# Editing a nanobody against an anti-sigma factor antagonist

The target was an anti-sigma factor antagonist from Streptosporangiales.

Target sequence: MYVQEVADLDVEVERGGPRARVHVIGELDKLTAPLLKESLTALFAEGRVDVVVDASLLDFCDSSGLWALVEHQRRVSAHAGSLTLVGVHGVLERVLEVTGLKAVFDGVVLA

Starting nanobody, numbered sequentially along the chain: QVQLVESGGGMVQPGGSLRLSCAASGFTVSDYLMSWVRRAPGKGPEWVSYIFDDEGHTLYADSVKGRFTISRDNAKNTLYLQMNSLKPEDTALYYCARLDDDGSLLAYWGQGTQVTVSS

The predicted pose of the binder on its target:
């Protein structure tokens, strides 16, 4: 029974460029972070270690969401890759500022 | 009410060790992103270590990696920072912080505990 599974996050992946572009749409939290982790892990398994996460349509991000992003940056960085955040605004922008974790990512571009 | 009380600071020689404690009340430490932050004389805050509420994953600033270890004891509702191989540049007032994950500036801080490393 999927009592707690709510489709509050869509993850859309564009593979056609030199870097994979991952659109995160909706709310990234403890319940939805596995959806993002699954997509990012699939890209890593395909050898795609240069990733752009597009947060233009991201409405919410908590510490679980933040960890999912940090964890993957550490993974791709260990394999000479990169993870850049673009379209950063709202809650994610504030969380990165308050935590000081902006410096963890290979680039952060505000919306 | 949220309260954080830091302790365990002191004066040590370079190469020495200290263990800082942060006793928390009014919330459960394992439910929040927790951090140690330091302020050296005349400088702004430097975030030195984090422990995430999800499975307790940790991060460290490059300046302290391999020397500092953040941990928590959920039974005592207490956050720790084990500091080894201390250097004069580690001299600072150390705070523990609870970070609200909604991106606001609603970080809760204790009073701080002073660490002084001098030759």
């Amino acid at each position: 029974m999927y009592v707690q599974e709510v489709a509050d996050l869509d993850v859309e992946v564009e593979r056609g460029g030199p870097r994979a572009r991952v659109h995160v749409i909706g709310e990234l939290d403890k319940l939805t972070a596995p959806l993002l982790k699954e997509s990012l892990t699939a890209l890593f398994a395909e050898g795609r270690v240069d990733v752009v996460v597009d947060a233009s349509l991201l409405d919410f991000c908590d510490s679980s969401g933040l960890w999912a992003l940090v964890e993957h940056q550490r993974r791709v960085s260990a394999h000479a890759g990169s993870l850049t955040l673009v379209g950063v605004h709202g809650v994610l922008e504030r969380v990165l500022e308050v935590t000081g974790l902006k410096a963890v990512f290979d680039g952060v571009v505000l919306a | 009410q949220v309260q954080l009380v830091e302790s365990g600071g002191g004066m040590v020689q370079p190469g020495g060790s200290l263990r800082l404690s942060c006793a928390a009340s009014g919330f459960t430490v394992s439910d929040y992103l927790m951090s140690w932050v330091r302020r050296a004389p005349g400088k702004g805050p430097e975030w030195v270590s984090y422990i995430f509420d999800d499975e307790g994953h940790t991060l460290y600033a490059d300046s302290v990696k391999g020397r500092f270890t953040i941990s928590r004891d959920n039974a005592k509702n207490t956050l720790y920072l084990q500091m080894n191989s201390l250097k004069p540049e580690d001299t600072a007032l150390y705070y523990c912080a609870r970070l609200d994950d909604d991106g606001s500036l609603l970080a809760y801080w204790g009073q701080g505990t002073q660490v002084t490393v001098s030759s």

All structures and changes in binding were computed, not measured.

## G103E

When introduced into the starting binder, G103E had no appreciable effect on predicted binding. Gly103, in CDR3, made no stable contact with the target, and neither did the glutamate that replaced it. The added charge apparently had nothing nearby to attract or repel. The starting design remained the incumbent, the best design so far and the parent of the next mutant.

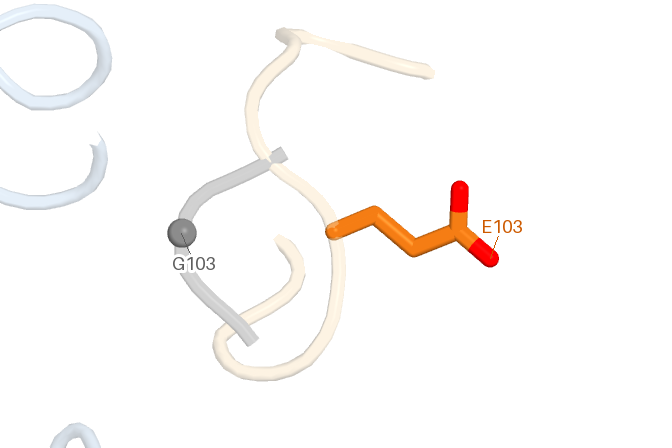
G103E with the old binder laid onto the new pose, the old residue gray and the new orange; target residues, blue in close-ups, are too distant to appear. These views use one predicted model apiece and draw its polar contacts as dashes; some don't hold up in repeat predictions, and the text doesn't count them.

## L33Y

The binder with L33Y was predicted to underperform the incumbent by a wide margin. Leu33 of CDR1 had rested against target Ser63, whereas the mutant could not be placed reliably on the target. The larger, stiffer tyrosine may not have fitted the available space. Leu33 was retained.

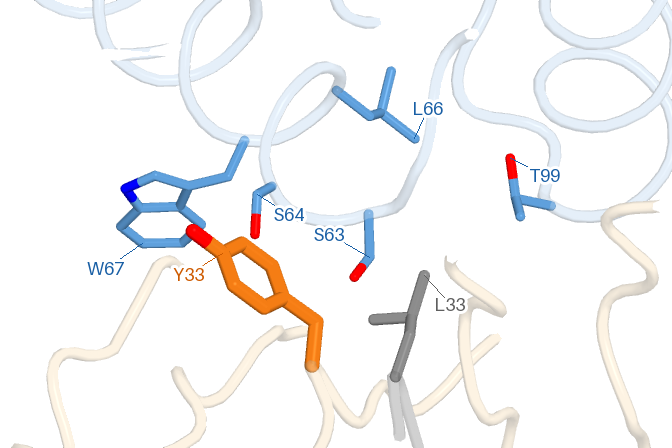
L33Y with target residues Ser63, Ser64, Leu66, Trp67 and Thr99.

## F52V

F52V was strongly unfavorable for predicted binding. Phe52 of CDR2 had lain against the target's Leu66 and Trp67, a hydrophobic surface well suited to an aromatic ring. The mutant yielded no trustworthy binding geometry, possibly because valine was too short to cover that surface, and was discarded.

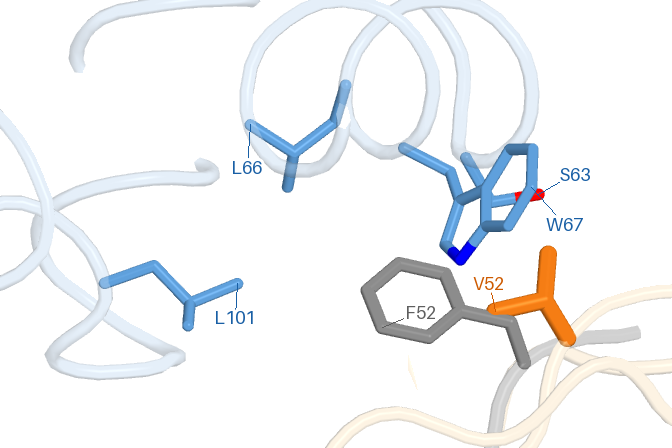
F52V with target residues Ser63, Leu66, Trp67 and Leu101.

## F52I

Introducing F52I impaired modelled binding, though less severely than F52V. Again, the binder's placement was uncertain. Isoleucine has one more carbon than valine and may have replaced more of the ring's contact with target Leu66 and Trp67, but hydrophobicity alone seemed insufficient. Phe52 stayed.

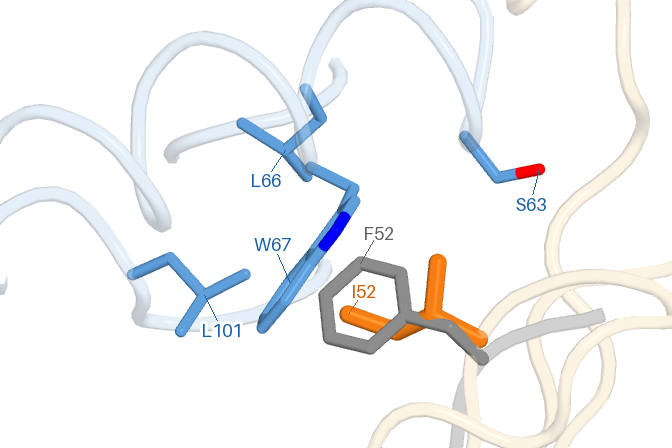
F52I beside the target's Ser63, Leu66, Trp67 and Leu101.

## D53L+A107L

The binder with D53L+A107L was predicted to outbind the incumbent. In CDR2, the hydrogen bond from Asp53 to target Ser63 gave way to packing between Leu53 and the same serine. In CDR3, Ala107 had lacked a stable partner, but the longer Leu107 reached Val98 on a target helix. Binder Asp54 also gained a salt bridge to target Lys30.

Both the hydrophobic contact and the charge pair could have helped, so neither edit could be credited alone. The two were carried forward together.

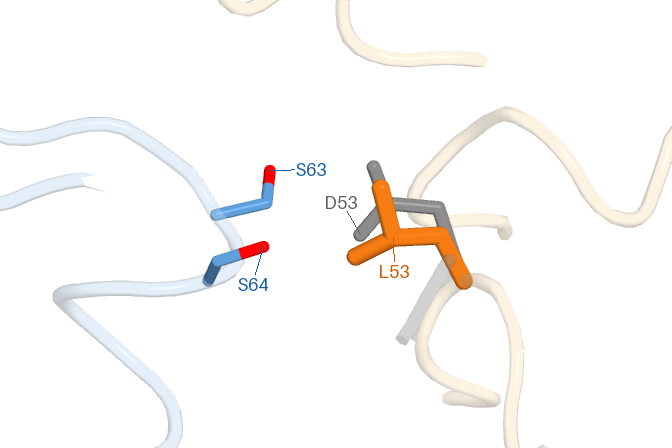
D53L with target residues Ser63 and Ser64.

## L99Y

L99Y was favorable for computed binding. In the incumbent, Leu99 of CDR3 only grazed the target's Ser63, Val95, Val98 and Thr99. Tyrosine settled against target Val98 and Thr99, and the binder's framework residue Trp47 gained a hydrogen bond to the backbone of that threonine. The broad ring probably filled space that leucine had left open. This mutant became the incumbent.

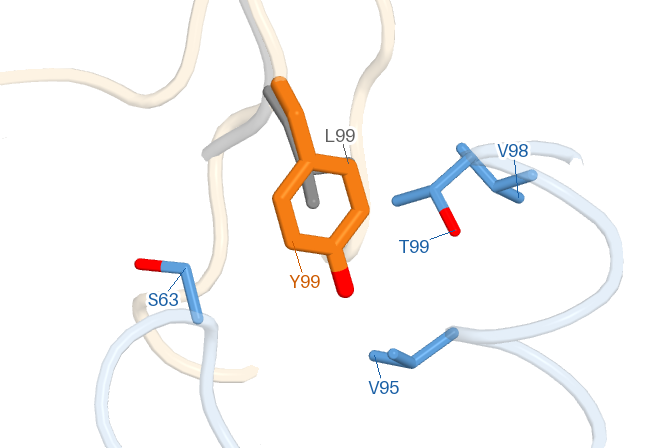
L99Y with target residues Ser63, Val95, Val98 and Thr99.

## L105A

When introduced into this binder, L105A improved predicted binding. Leu105 of CDR3 had contacted target Arg94; alanine kept that contact and added one with target Val98. A smaller side chain thus reached an additional partner, perhaps because removing bulk let the loop lie closer to the helix. The edit was kept.

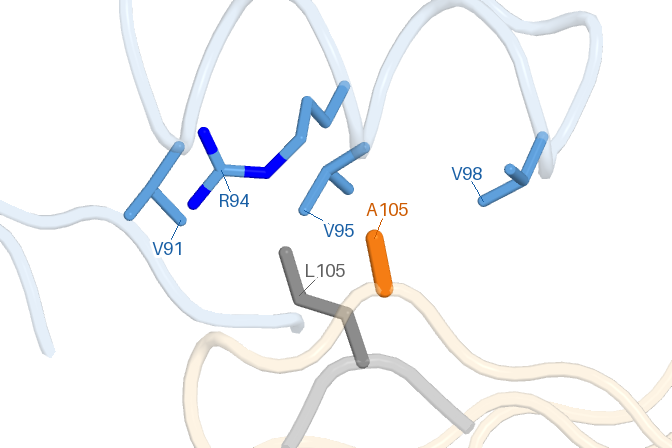
L105A with target residues Val91, Arg94, Val95 and Val98.

## H57I

The binder with H57I fell far below the incumbent in predicted binding. Both histidine and isoleucine at this CDR2 position lay against target Trp67, and binder Tyr99 even gained a contact with target Val95, so the contacts did not explain the loss. A flat, polar imidazole may suit the tryptophan better than a branched aliphatic group does. His57 was retained.

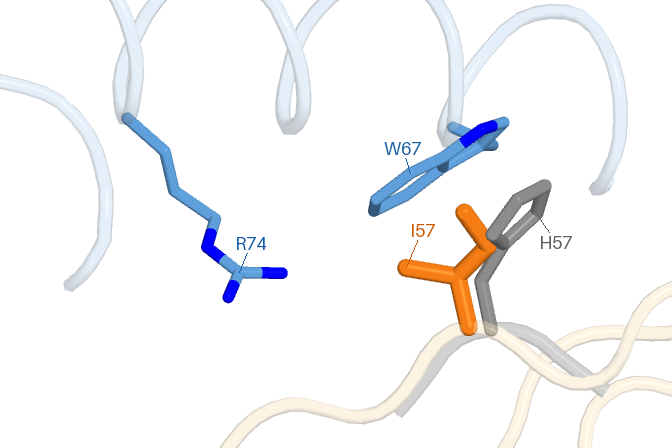
H57I with target residues Trp67 and Arg74.

## F52Y+Y99D

F52Y+Y99D was highly unfavorable for modelled binding. In the incumbent, Phe52 met target Trp67, and Tyr99 covered target Val98 and Thr99; for the mutant, no dependable arrangement emerged. One edit added a hydroxyl at a hydrophobic contact, while the other put a short, charged group beside a largely nonpolar patch. Either could have been costly to bury, and neither was kept.

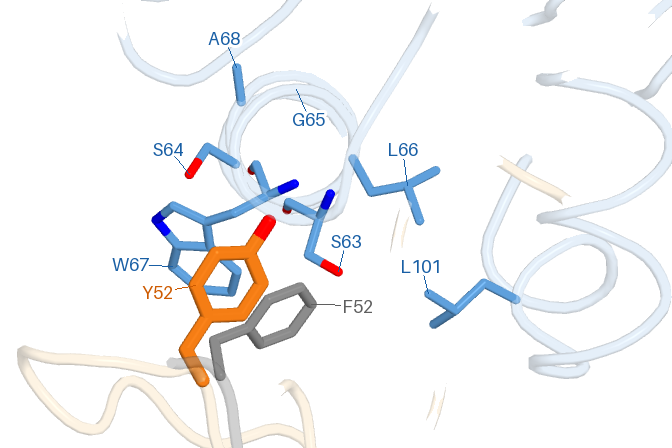
F52Y, with the mutant laid onto the earlier design's pose, near target residues including Ser63, Leu66, Trp67 and Leu101.

## D101Y

Introducing D101Y severely impaired predicted binding. Asp101 of CDR3 had nestled against target Asp62 and Ser63, hydrogen bonding to both the side chain and the backbone of the serine. Tyrosine merely brushed target Phe60, Asp62 and Ser63. Although the edit removed a close approach between negative charges, the lost hydrogen bonds were apparently worth more than that relief. Asp101 stayed.

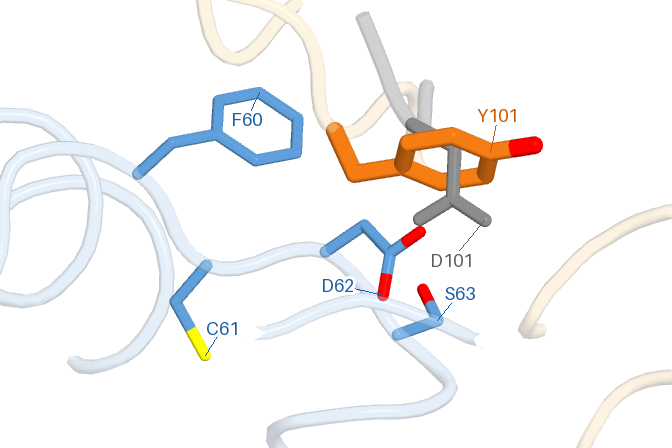
D101Y with target residues Phe60, Cys61, Asp62 and Ser63.

## A105G

The binder with A105G roughly matched the incumbent in computed binding. Without the alanine methyl group, contact with target Arg94 and Val98 became marginal, while binder Tyr99 gained a contact with target Val95. These changes may have offset each other, or smallness may have mattered more here than the methyl's contacts. The incumbent kept Ala105.

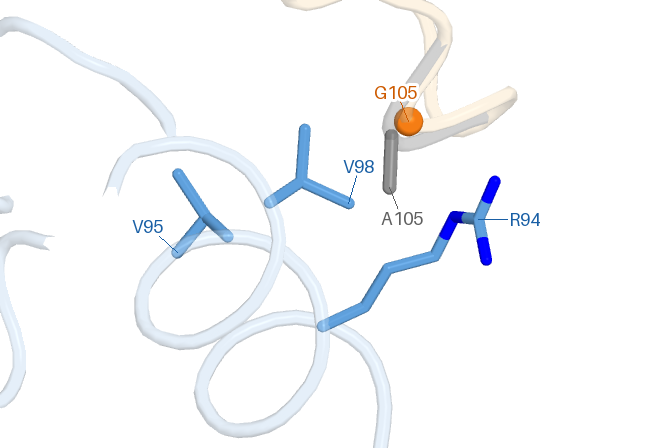
A105G with target residues Arg94, Val95 and Val98.

## F52I+H57T

F52I+H57T was strongly unfavorable for predicted binding. Both new side chains still touched target Trp67, now joined by binder Leu33 and Tyr50, and binder Trp47 reached target Val98. However, the salt bridge from binder Asp54 to target Lys30 disappeared, and the binder's Leu53 and Leu59 lost contact with target Ser63 and Val70, respectively.

Replacing both rings may have disturbed the seating of CDR2. F52I had been unfavorable in an earlier background, but the share of H57T was unknown. The pair was discarded.

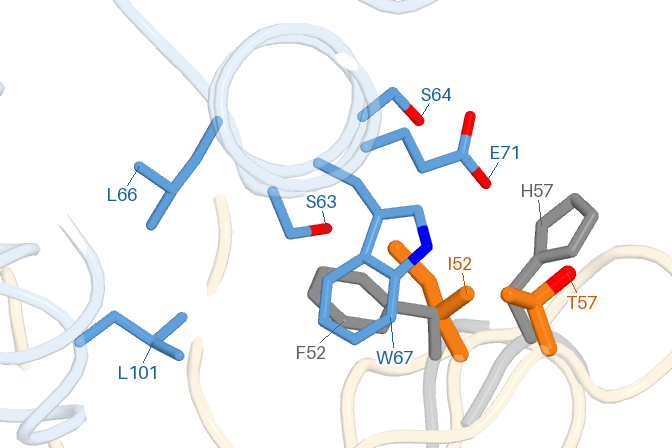
F52I+H57T with target residues including Ser63, Leu66, Trp67 and Glu71.

## L107I

When introduced into the incumbent, L107I improved modelled binding. Leucine and isoleucine both rested on target Val98, so the contacts offered no clear explanation. Branching nearer the backbone may have given this CDR3 side chain a closer fit to the valine. Ile107 was carried forward.

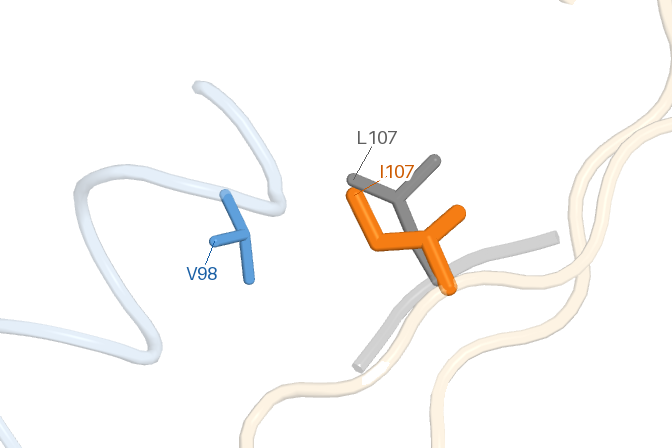
L107I with target residue Val98.

## D54R+G103Y

The binder with D54R+G103Y was predicted to underperform the incumbent greatly. In CDR2, Arg54 still touched target Lys30, but like charges now stood where the salt bridge had been. In CDR3, Gly103 had by this stage acquired a backbone hydrogen bond to target Arg94, which tyrosine preserved while adding contact with target Val91. Binder Ala105 lost its contact with target Val98.

Charge repulsion was a plausible cause, although the tyrosine could also have displaced its loop. Neither edit was kept.

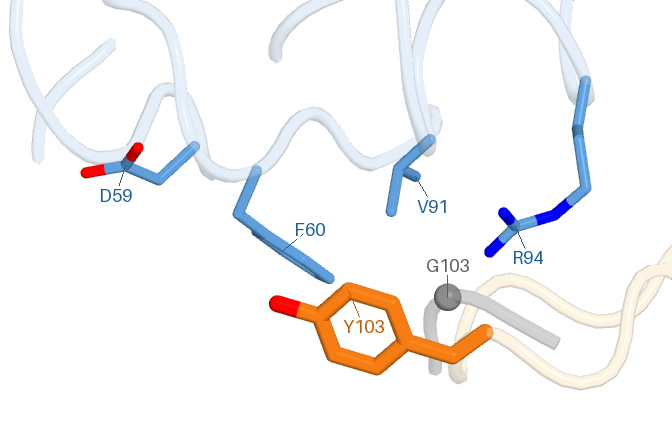
G103Y with target residues Asp59, Phe60, Val91 and Arg94.

## Y99Q+D101K

Y99Q+D101K was very unfavorable for computed binding. Gln99 kept contact with target Thr99 but not Val98, which binder Trp47 now reached. Lys101, despite its complementary charge, only skimmed target Asp62, and the hydrogen bonds to target Ser63 vanished. So did the backbone hydrogen bond from binder Gly103 to target Arg94. As with D101Y, losing the bonds to the serine probably hurt, though the effects of the two edits could not be separated. The incumbent stood.

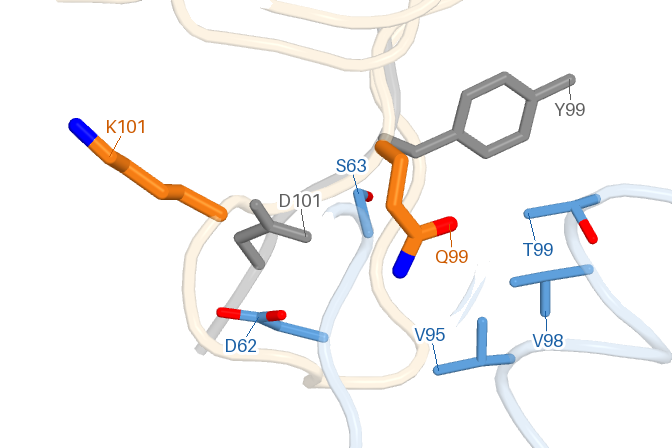
Y99Q+D101K with target residues Asp62, Ser63, Val95, Val98 and Thr99.

## Y99L+G103L

Introducing Y99L+G103L sharply impaired predicted binding. Leu99 made only glancing contact with target Val95 and Thr99. Leu103 gave up the backbone hydrogen bond to target Arg94 and lay among target Cys61, Asp62, Ser63, Leu66 and Val95, and the binder shifted position.

Binder Trp47 moved its hydrogen bond from the backbone of target Thr99 to that of Val98, and now leaned on that valine instead of target Gly100. Binder Asp101 lost its packing with target Asp62 but gained a bond between its backbone and that of target Ser63. The new contacts apparently did not compensate for those displaced, and the mutant was discarded.

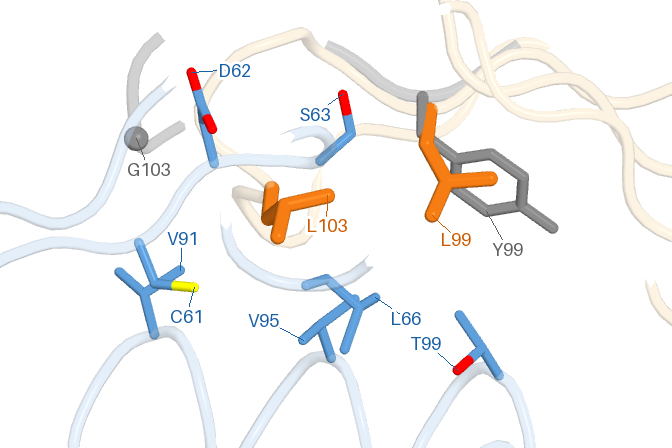
Y99L+G103L, with the old binder laid onto the new pose, among target residues including Asp62, Ser63, Leu66, Val95 and Thr99.

## Y99L+A105G

The binder with Y99L+A105G trailed far behind the incumbent in predicted binding. Leu99 held target Thr99 but not Val98, and Gly105 scarcely reached target Arg94 and Val98. Binder Ile107 also lost that valine, while binder Trp47 lost its hydrogen bond to target Thr99 and its contact with target Gly100. Binder Leu33 gained a contact with target Ser63.

Because A105G alone had been about neutral in a nearly identical background, loss of the tyrosine was the likelier cause, perhaps aggravated by the glycine. Neither edit was kept.

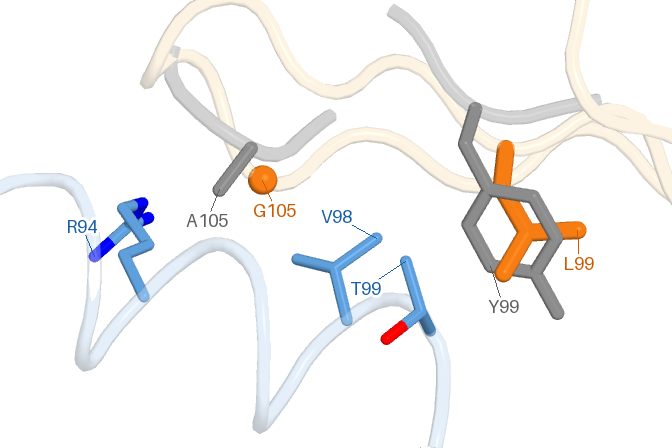
Y99L+A105G with target residues Arg94, Val98 and Thr99.

## D53L+L99Y+L105A+A107I

The best design carried these four edits relative to the starting nanobody. It was predicted to bind far better than the start, with a confidently modelled interface.

Final sequence: QVQLVESGGGMVQPGGSLRLSCAASGFTVSDYLMSWVRRAPGKGPEWVSYIFLDEGHTLYADSVKGRFTISRDNAKNTLYLQMNSLKPEDTALYYCARYDDDGSALIYWGQGTQVTVSS

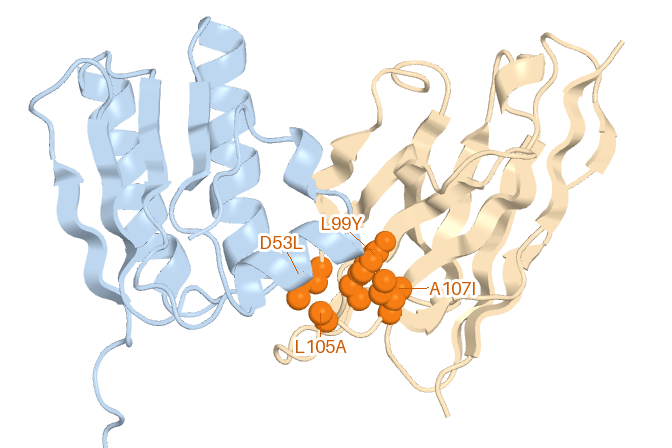
The final complex, with the target pale blue, the binder pale orange and the side chains that differ from the start as orange spheres.

Along the target helix bearing Arg94, Val98 and Thr99, the predictions favored a CDR3 with well-matched side-chain sizes: an aromatic tyrosine at 99, a small alanine or glycine at 105, and a hydrophobic residue at 107, preferably isoleucine. Binder Trp47 and Tyr50 hydrogen bonded to the backbone of target Thr99, and the backbone of binder Gly103 to target Arg94.

In CDR2, the predictions favored the rings of Phe52 and His57 against target Trp67. The best design also placed Leu53 against target Ser63, an acidic Asp54 opposite target Lys30, Leu59 against target Val70 and Arg74, and the Thr58 backbone in a hydrogen bond with that arginine. Binder Asp101 appeared worth keeping for its hydrogen bonds to target Ser63, despite the neighboring negative charge.

The predictions argued against tyrosine at binder positions 33 and 101 and against beta-branched side chains at 52 and 57. On the less direct evidence of paired edits, they also disfavored replacing Tyr99, reversing the charge at 54 or 101, and putting a bulky hydrophobic residue at 103.